Scientist: The target is a bacterial FeS cluster biogenesis domain-containing protein: MITLTDAAATYIRALLTKKGDHAEFRLSLKKTGCSGYSYAPNVIAQLNDNDICVETDKGLKIYLDSRYTDYLKGLVIDYRDENTMGLKQKRLVFINPNEESRCGCGESFNIEK

The starting nanobody, numbered sequentially along its chain, is: QVQLVESGGGSVQAGGSLRLSCAASGNTDSIKVLGWFRQGPGKEREGVASILREYNVAYYTDSVKGRFTISQDNAKNTIYLQMNSLKPEDTAMYFCAGASEYSGFLLKPSAYDYWGRGTQVTVSS

Co-folded model of the target and the binder:
Amino acid sequence: MITLTDAAATYIRALLTKKGDHAEFRLSLKKTGCSGYSYAPNVIAQLNDNDICVETDKGLKIYLDSRYTDYLKGLVIDYRDENTMGLKQKRLVFINPNEESRCGCGESFNIEK
Amino acid sequence: QVQLVESGGGSVQAGGSLRLSCAASGNTDSIKVLGWFRQGPGKEREGVASILREYNVAYYTDSVKGRFTISQDNAKNTIYLQMNSLKPEDTAMYFCAGASEYSGFLLKPSAYDYWGRGTQVTVSS
Repeated sequence: MITLTDAAATYIRALLTKKGDHAEFRLSLKKTGCSGYSYAPNVIAQLNDNDICVETDKGLKIYLDSRYTDYLKGLVIDYRDENTMGLKQKRLVFINPNEESRCGCGESFNIEK
Repeated sequence: QVQLVESGGGSVQAGGSLRLSCAASGNTDSIKVLGWFRQGPGKEREGVASILREYNVAYYTDSVKGRFTISQDNAKNTIYLQMNSLKPEDTAMYFCAGASEYSGFLLKPSAYDYWGRGTQVTVSS
């Protein structure tokens, strides 16, 4: 199960509305540098055949990259102010019990079985 | 500075129940995660359950899912661990722990900054 705060749900719905009638929210991971990962949220117009649809506690559907579903289960998604590179701005924040560590910037983490 | 004090430990026969409490005091507003850990004889300390205070979201180790429930009362700065259907393998010293930041490993001891002294739980067969 993925938990969304009200702020995150509101923000994601606004993104989907801006994109169009067939837009869906997709979440994957992308590799960074050595062996780190970062969250790869995206709004897509066409569903990927192998994605896993997960309903959230706010009635919003999220599509997960099937490669990472085990690591993305239990995720909390919030939308709040963060200091990124010295700028304070609102962004999606991901809190995940399955992360090993985060880099100093807070954008990358390691996955371990 | 934060202090964590556990209570509610004791002895119980297999199949029984216990409820542990952990009271937090001091600069408790700085604590984002609270959790329960345990250490059995000759074993390393392991995570049992954790709760994200702001979101009221709980995580459990697999061996206690369906039997243990972590909960919180933020007005009293207290978390609880309801332990049902206890087994002899649950025998351990149970520790309360707190963290000021979210880490990726909410069931790993290295993610936690503050620790209580522990309370003993003994489950006889």

All structures and binding outcomes here come from computation, not measurement.

In the first round, do Y59V, S103L and F105K leave binding intact?

Colleague: No, they impair predicted binding, and no reliable pose emerges. Y59 in CDR2 hydrogen-bonds to the target's G74 backbone, which valine's side chain cannot do. In CDR3, F105 rests against target E99 and E100, while S103 has no steady partner. Any of the three could be responsible.

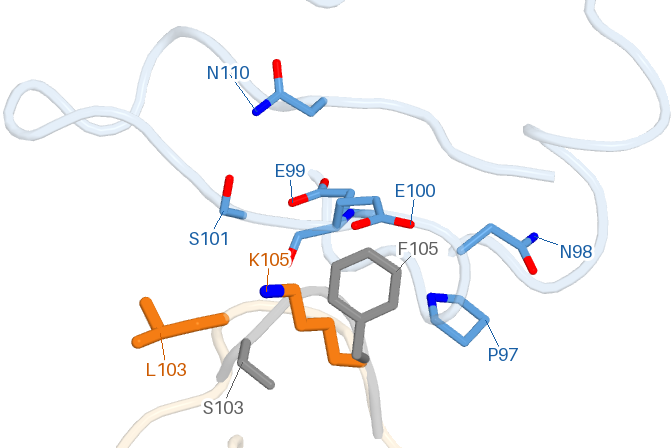
F105K and S103L overlaid on the earlier pose near target E99 and E100, with old side chains gray, new ones orange and target residues blue. The close-ups each come from a single predicted structure, whose polar contacts are dashed; the description keeps to bonds found in a majority of the models.

Scientist: With S103H and L106I, is the binder stronger or weaker?

Colleague: Stronger, as modelled, so this becomes the reference. H103 grazes target E99, and I106 touches target P97 more lightly than leucine did. The binder's K108 gains a salt bridge to target E112, which may explain the improvement.

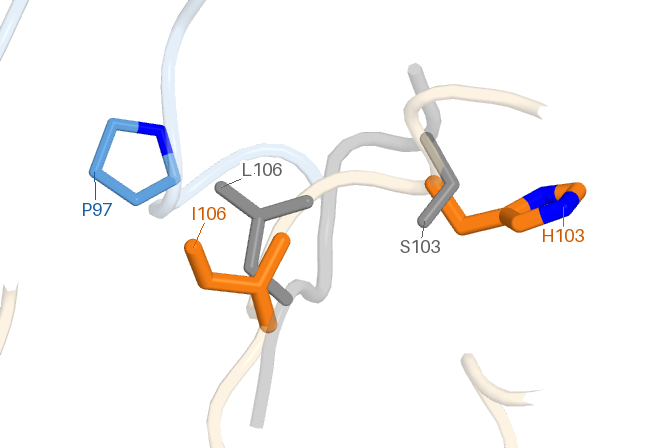
L106I and S103H with target P97.

Scientist: Could L52I, E54Q and F105L weaken the interaction?

Colleague: Yes, the prediction is far weaker, with no dependable pose. L52 brushes target V76 and I95, and F105 makes a backbone hydrogen bond with target E99. Neutral glutamine cannot keep E54's salt bridge to target R80, one possible cost.

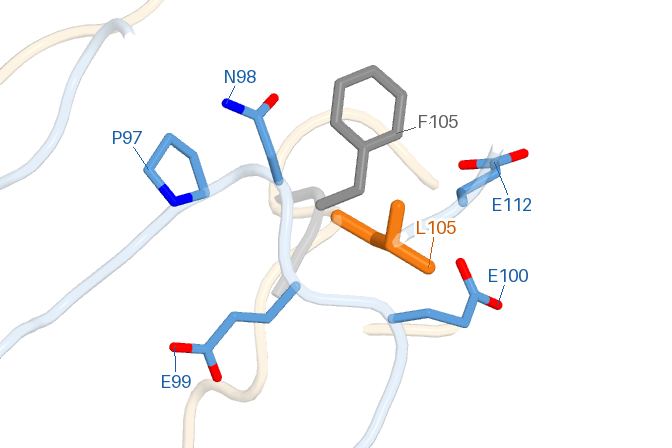
F105L overlaid on the earlier pose near target E99 and E100.

Scientist: Is the Y102F, F105Y variant a stronger binder?

Colleague: No, it is predicted weaker and cannot be placed confidently. The binder loses a hydroxyl at 102, which lies against target I95, and gains one at 105, beside target E99. Both rings survive, so the old contacts offer little explanation.

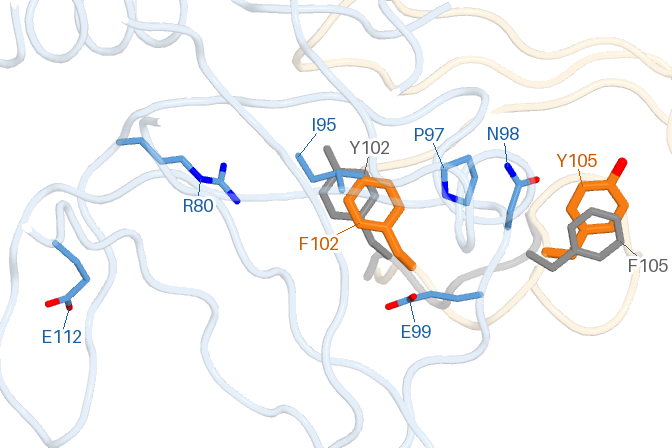
F105Y and Y102F near target I95 and E99.

Scientist: Do A58P, I106L and K108R tighten or loosen the grip?

Colleague: They loosen the predicted grip, leaving the pose uncertain. I106L undoes an earlier swap beside target P97, and K108R keeps the charge that pairs with target E112. A58 has no steady contact, but proline might distort CDR2.

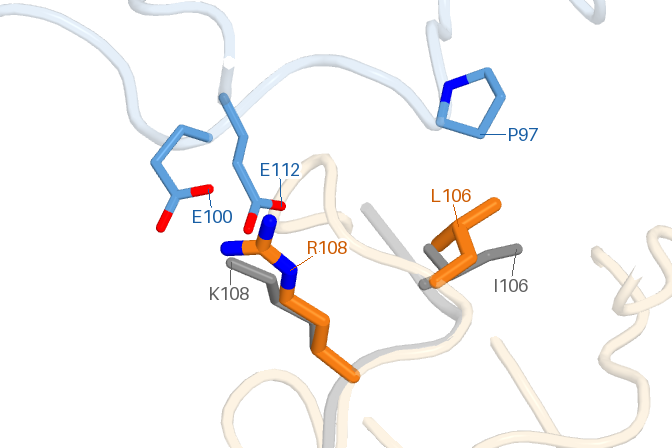
K108R and I106L overlaid on the earlier pose near target P97 and E112.

Scientist: How would you categorise G104A with I106R?

Colleague: Strongly affinity-reducing in the model, without a trustworthy pose. G104 skims the target loop from N96 to E100, where even a methyl might crowd. Arginine also brings charge beside the target's nonpolar P97.

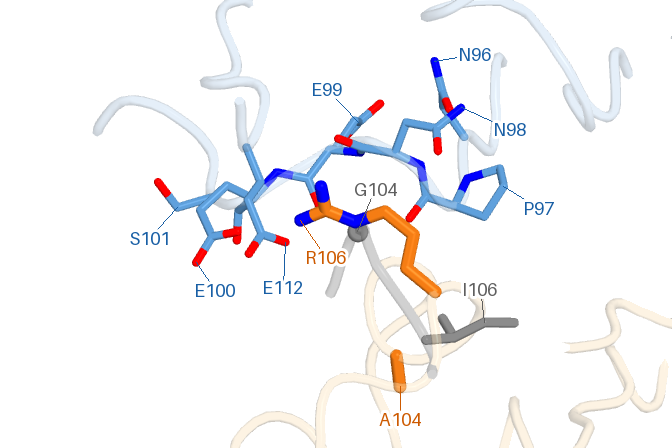
I106R and G104A overlaid on the earlier pose along target N96 to E100.

Scientist: Does binding survive E54R, F105R and K108R?

Colleague: Yes, predicted binding is essentially untouched, and the reference stays. R54 bridges to target D78 instead of R80, exchanging which neighbor it attracts and which it repels. R105 and R108 both pair with target E100, but the bridge from 108 to target E112 goes. Gains and losses may cancel.

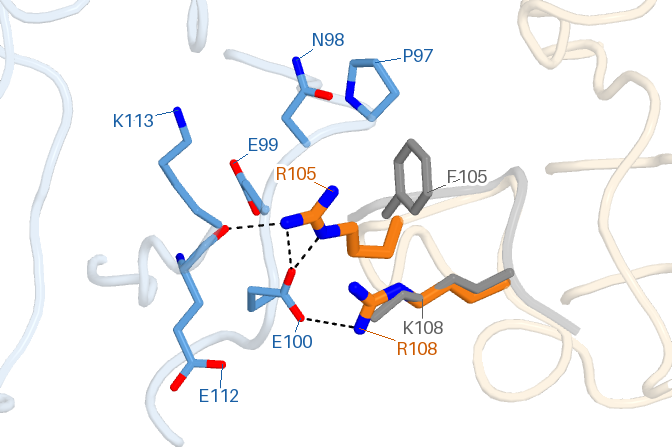
F105R and K108R near target E100 and E112.

Scientist: Which better describes S100V, F105R and I106F together: stronger or weaker?

Colleague: Stronger by prediction, and all three carry forward. Where isoleucine only grazed target P97, F106 lies against I95, N96 and P97, so a broad ring plausibly fills this surface better. R105 leans on target E100 and shifts its backbone hydrogen bond from target E99 to P97. Binder position 100 still has no steady contact.

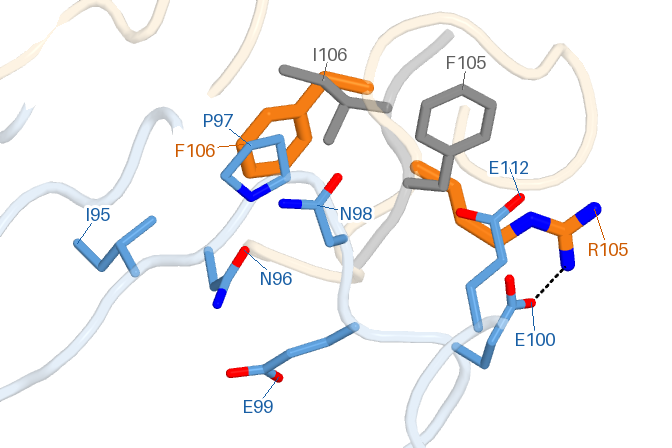
F105R and I106F beside target I95, N96, P97 and E100.

Scientist: Might L52Y, V57L and Y102T weaken the interaction?

Colleague: Yes, the model expects a large loss and finds no convincing pose. L52 and V57 sit by target V76, where larger side chains may not fit, and threonine removes the ring that covers target I95.

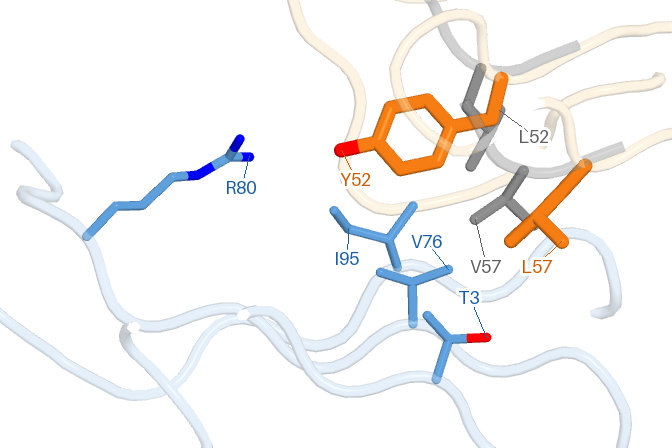
V57L and L52Y near target T3, V76 and I95.

Scientist: Do Y102L, G104Y and R105F make a stronger binder?

Colleague: No, a much weaker one in the prediction, with no settled pose. The ring against target I95 goes again, as does the positive charge near target E100. F105 appears in earlier references, so I suspect the other two more, including tyrosine's bulk at 104.

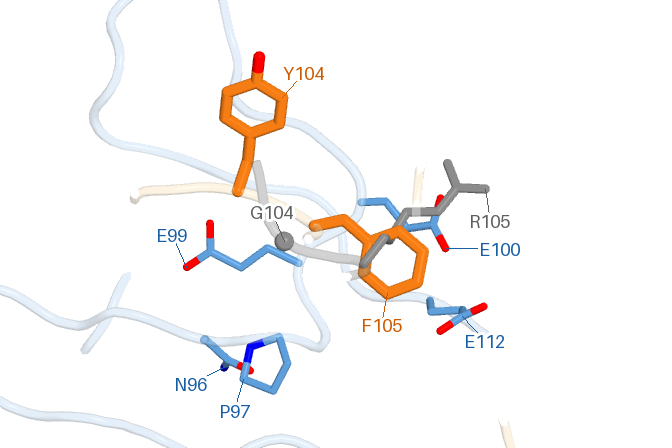
R105F and G104Y near target P97, E99 and E100.

Scientist: What do V33I, R53V and K108R do to the grip?

Colleague: They strengthen the computed grip, giving a new reference. K108 has no steady partner by now, whereas R108 forms a salt bridge with target E100, although R105 loses its backbone bond to target P97. Binder positions 33 and 53 make no steady contact either way. The bridge may help, but it isn't isolated.

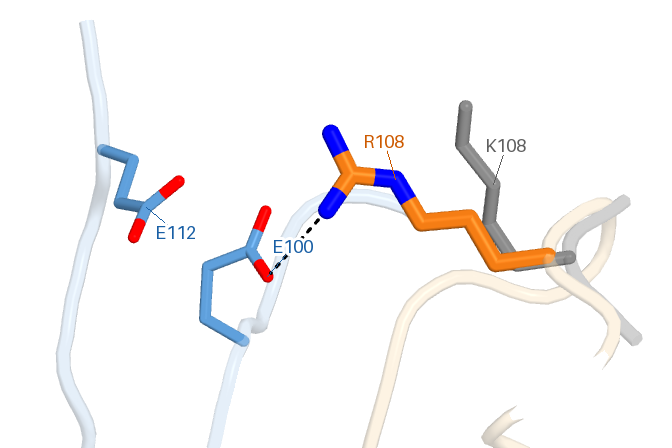
K108R near target E100 and E112.

Scientist: Which category fits Y55F, G104P and R108T?

Colleague: Sharply affinity-reducing, as predicted, and the pose is unresolved. Y55 in CDR2 contacts target T5, V76, D78 and I95, and hydrogen-bonds to D78 and R80. Phenylalanine lacks its hydroxyl, threonine cannot form the salt bridge to target E100, and proline constrains CDR3.

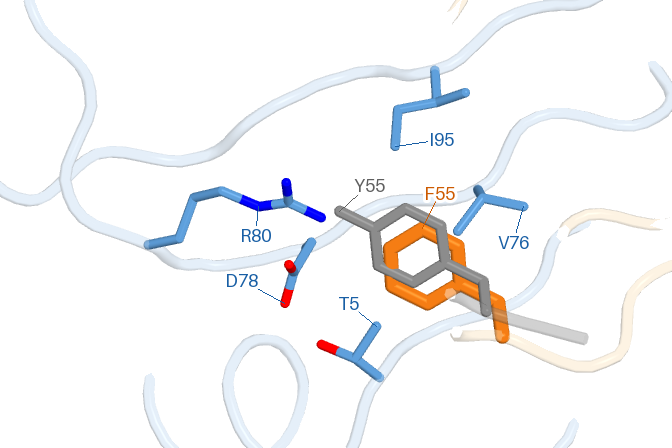
Y55F among target T5, V76, D78, R80 and I95.

Scientist: Do E101S and A111N preserve binding?

Colleague: Yes, and they improve the prediction, so both join the reference. Neither CDR3 position touches the target steadily before or after, so contacts don't explain it. Removing a negative charge might suit the acidic target loop.

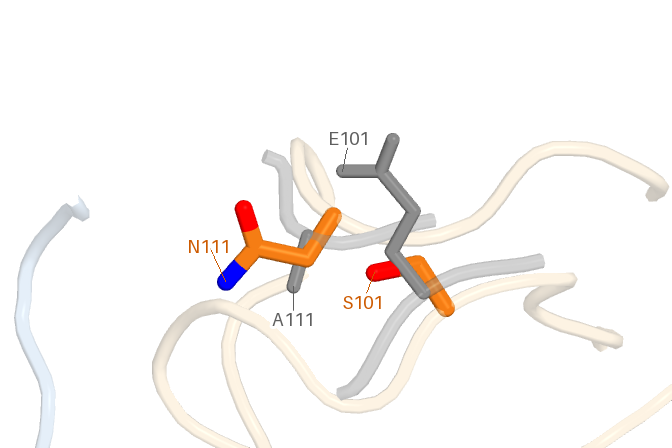
E101S and A111N, with no target residue close enough to draw.

Scientist: Is the L52I, R105E, F106G variant stronger or weaker?

Colleague: Far weaker, as computed, with no credible pose. R105 now has a salt bridge to target E100, which glutamate would repel. Glycine removes the ring lying on target I95 through P97, and L52I alters the light touch on target V76 and I95.

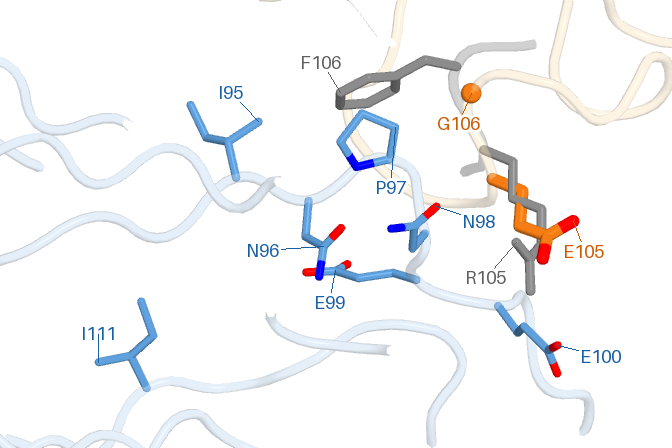
R105E and F106G near target I95, P97 and E100.

Scientist: Could D29S and S30I weaken the interaction?

Colleague: Unlikely; predicted binding stays similar, and the reference stands. These CDR1 positions have no lasting target contact in either form.

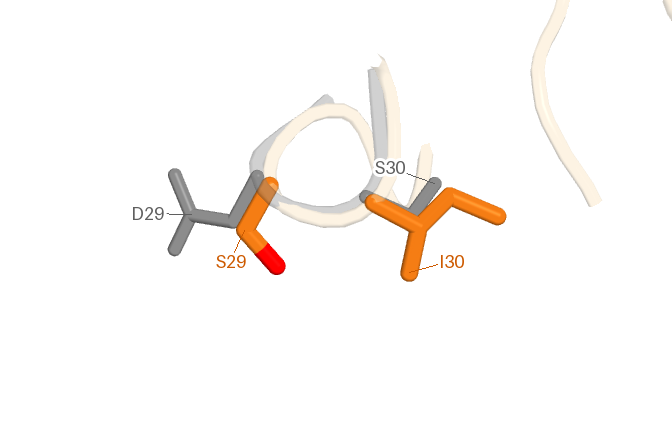
D29S and S30I, with no target residue near enough to show.

Scientist: Do Y55F, V57I and G104H give a stronger binder?

Colleague: No, it is modelled as far weaker. F55 keeps some packing but loses contact with target V76 and the hydrogen bonds to D78 and R80, suggesting the hydroxyl matters. I57 still meets target T3 and V76. H104 only brushes the target loop, and the binder's F106 slips off target I95.

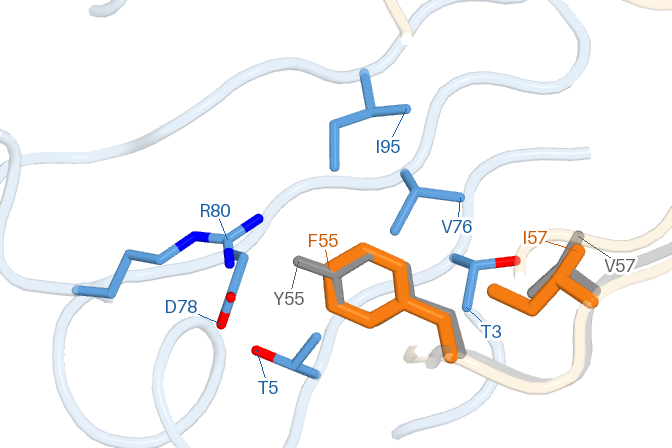
Y55F and V57I near target T3, V76, D78 and R80.

Scientist: Do H103K and R108K strengthen or weaken the grip?

Colleague: Neither; the predicted grip hardly changes, so the reference stays. K103 loses histidine's hydrogen bond and packing with target R102. K108 gives up the bridge to target E100, but also the like-charge approach to target K113. The binder's R105 gains a bridge to target E112, perhaps compensating.

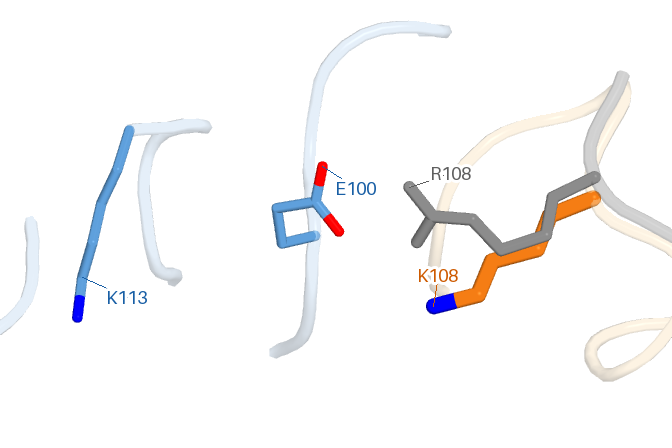
R108K near target E100 and K113.

Scientist: How do you classify G104R with F106Y?

Colleague: Affinity-reducing, by prediction. R104 only skims the acidic target loop, forming no salt bridge. Y106 gains a hydrogen bond to the target's N96 backbone but loses contact with I95, possibly a poor exchange.

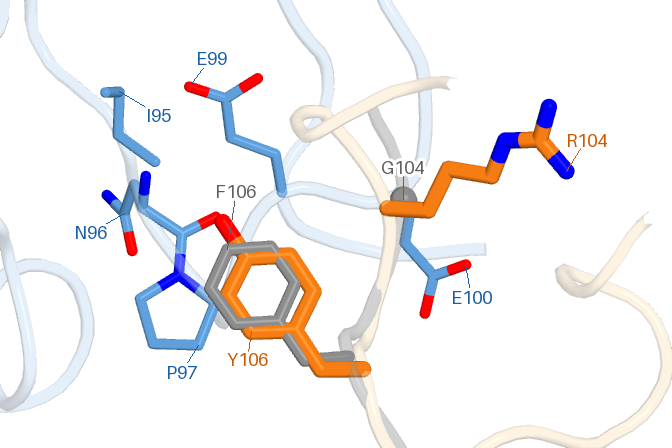
F106Y and G104R near target I95, N96, P97 and E99.

Scientist: Do L52I, G104V and R105K leave binding intact?

Colleague: No, they severely impair modelled binding. I52 keeps leucine's light contacts, and K105 keeps the backbone bond to target E99 and the bridge to E100. V104 only grazes the target, but the binder's F106 again leaves target I95. A side chain at 104 may displace that ring.

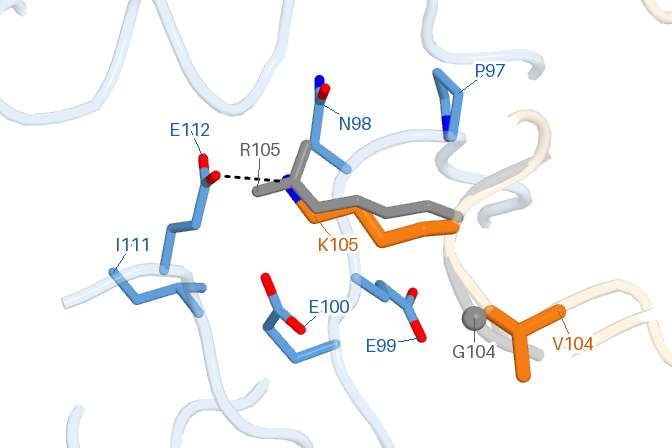
R105K and G104V near target P97, N98, E99 and E100.

Scientist: Which design is best overall?

Colleague: The reference from round thirteen, carrying V33I, R53V, S100V, E101S, S103H, F105R, L106F, K108R and A111N. It is predicted to bind far better than the start, with moderate confidence in its interface: QVQLVESGGGSVQAGGSLRLSCAASGNTDSIKILGWFRQGPGKEREGVASILVEYNVAYYTDSVKGRFTISQDNAKNTIYLQMNSLKPEDTAMYFCAGAVSYHGRFLRPSNYDYWGRGTQVTVSS

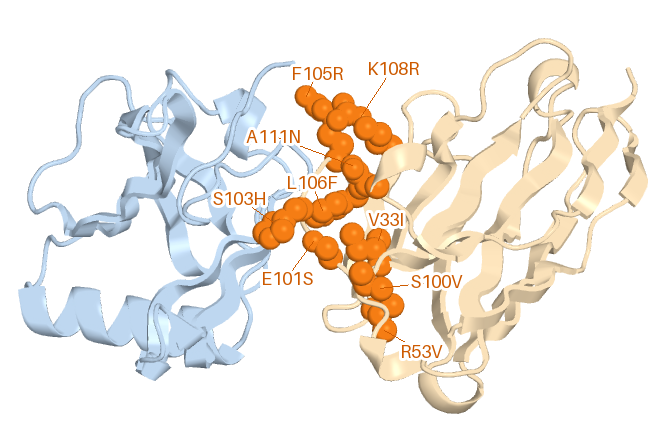
The final complex, with the target pale blue, the binder pale orange and side chains that differ from the start as orange spheres.

Scientist: So what does this target want from a binder?

Colleague: The predictions favor covering the target's strand residues V76 and I95 and the adjoining loop. In CDR2, that means tyrosine at 55, bonding to target D78 and R80, a compact nonpolar residue at 57, and tyrosine at 59 against target G74 and P97. A charged residue at 54 can pair with target D78 or R80.

In CDR3, they favor tyrosine at 102 and phenylalanine at 106, both against target I95, with positive side chains at 105 and 108 near target E100. Histidine at 103 meets target R102 but appears replaceable.

They argue against replacing the binder's G104, L52 or Y102, removing Y55's hydroxyl, or putting an acid at 105. Every variant doing so fares worse, though always alongside other swaps, so each warning is an inference.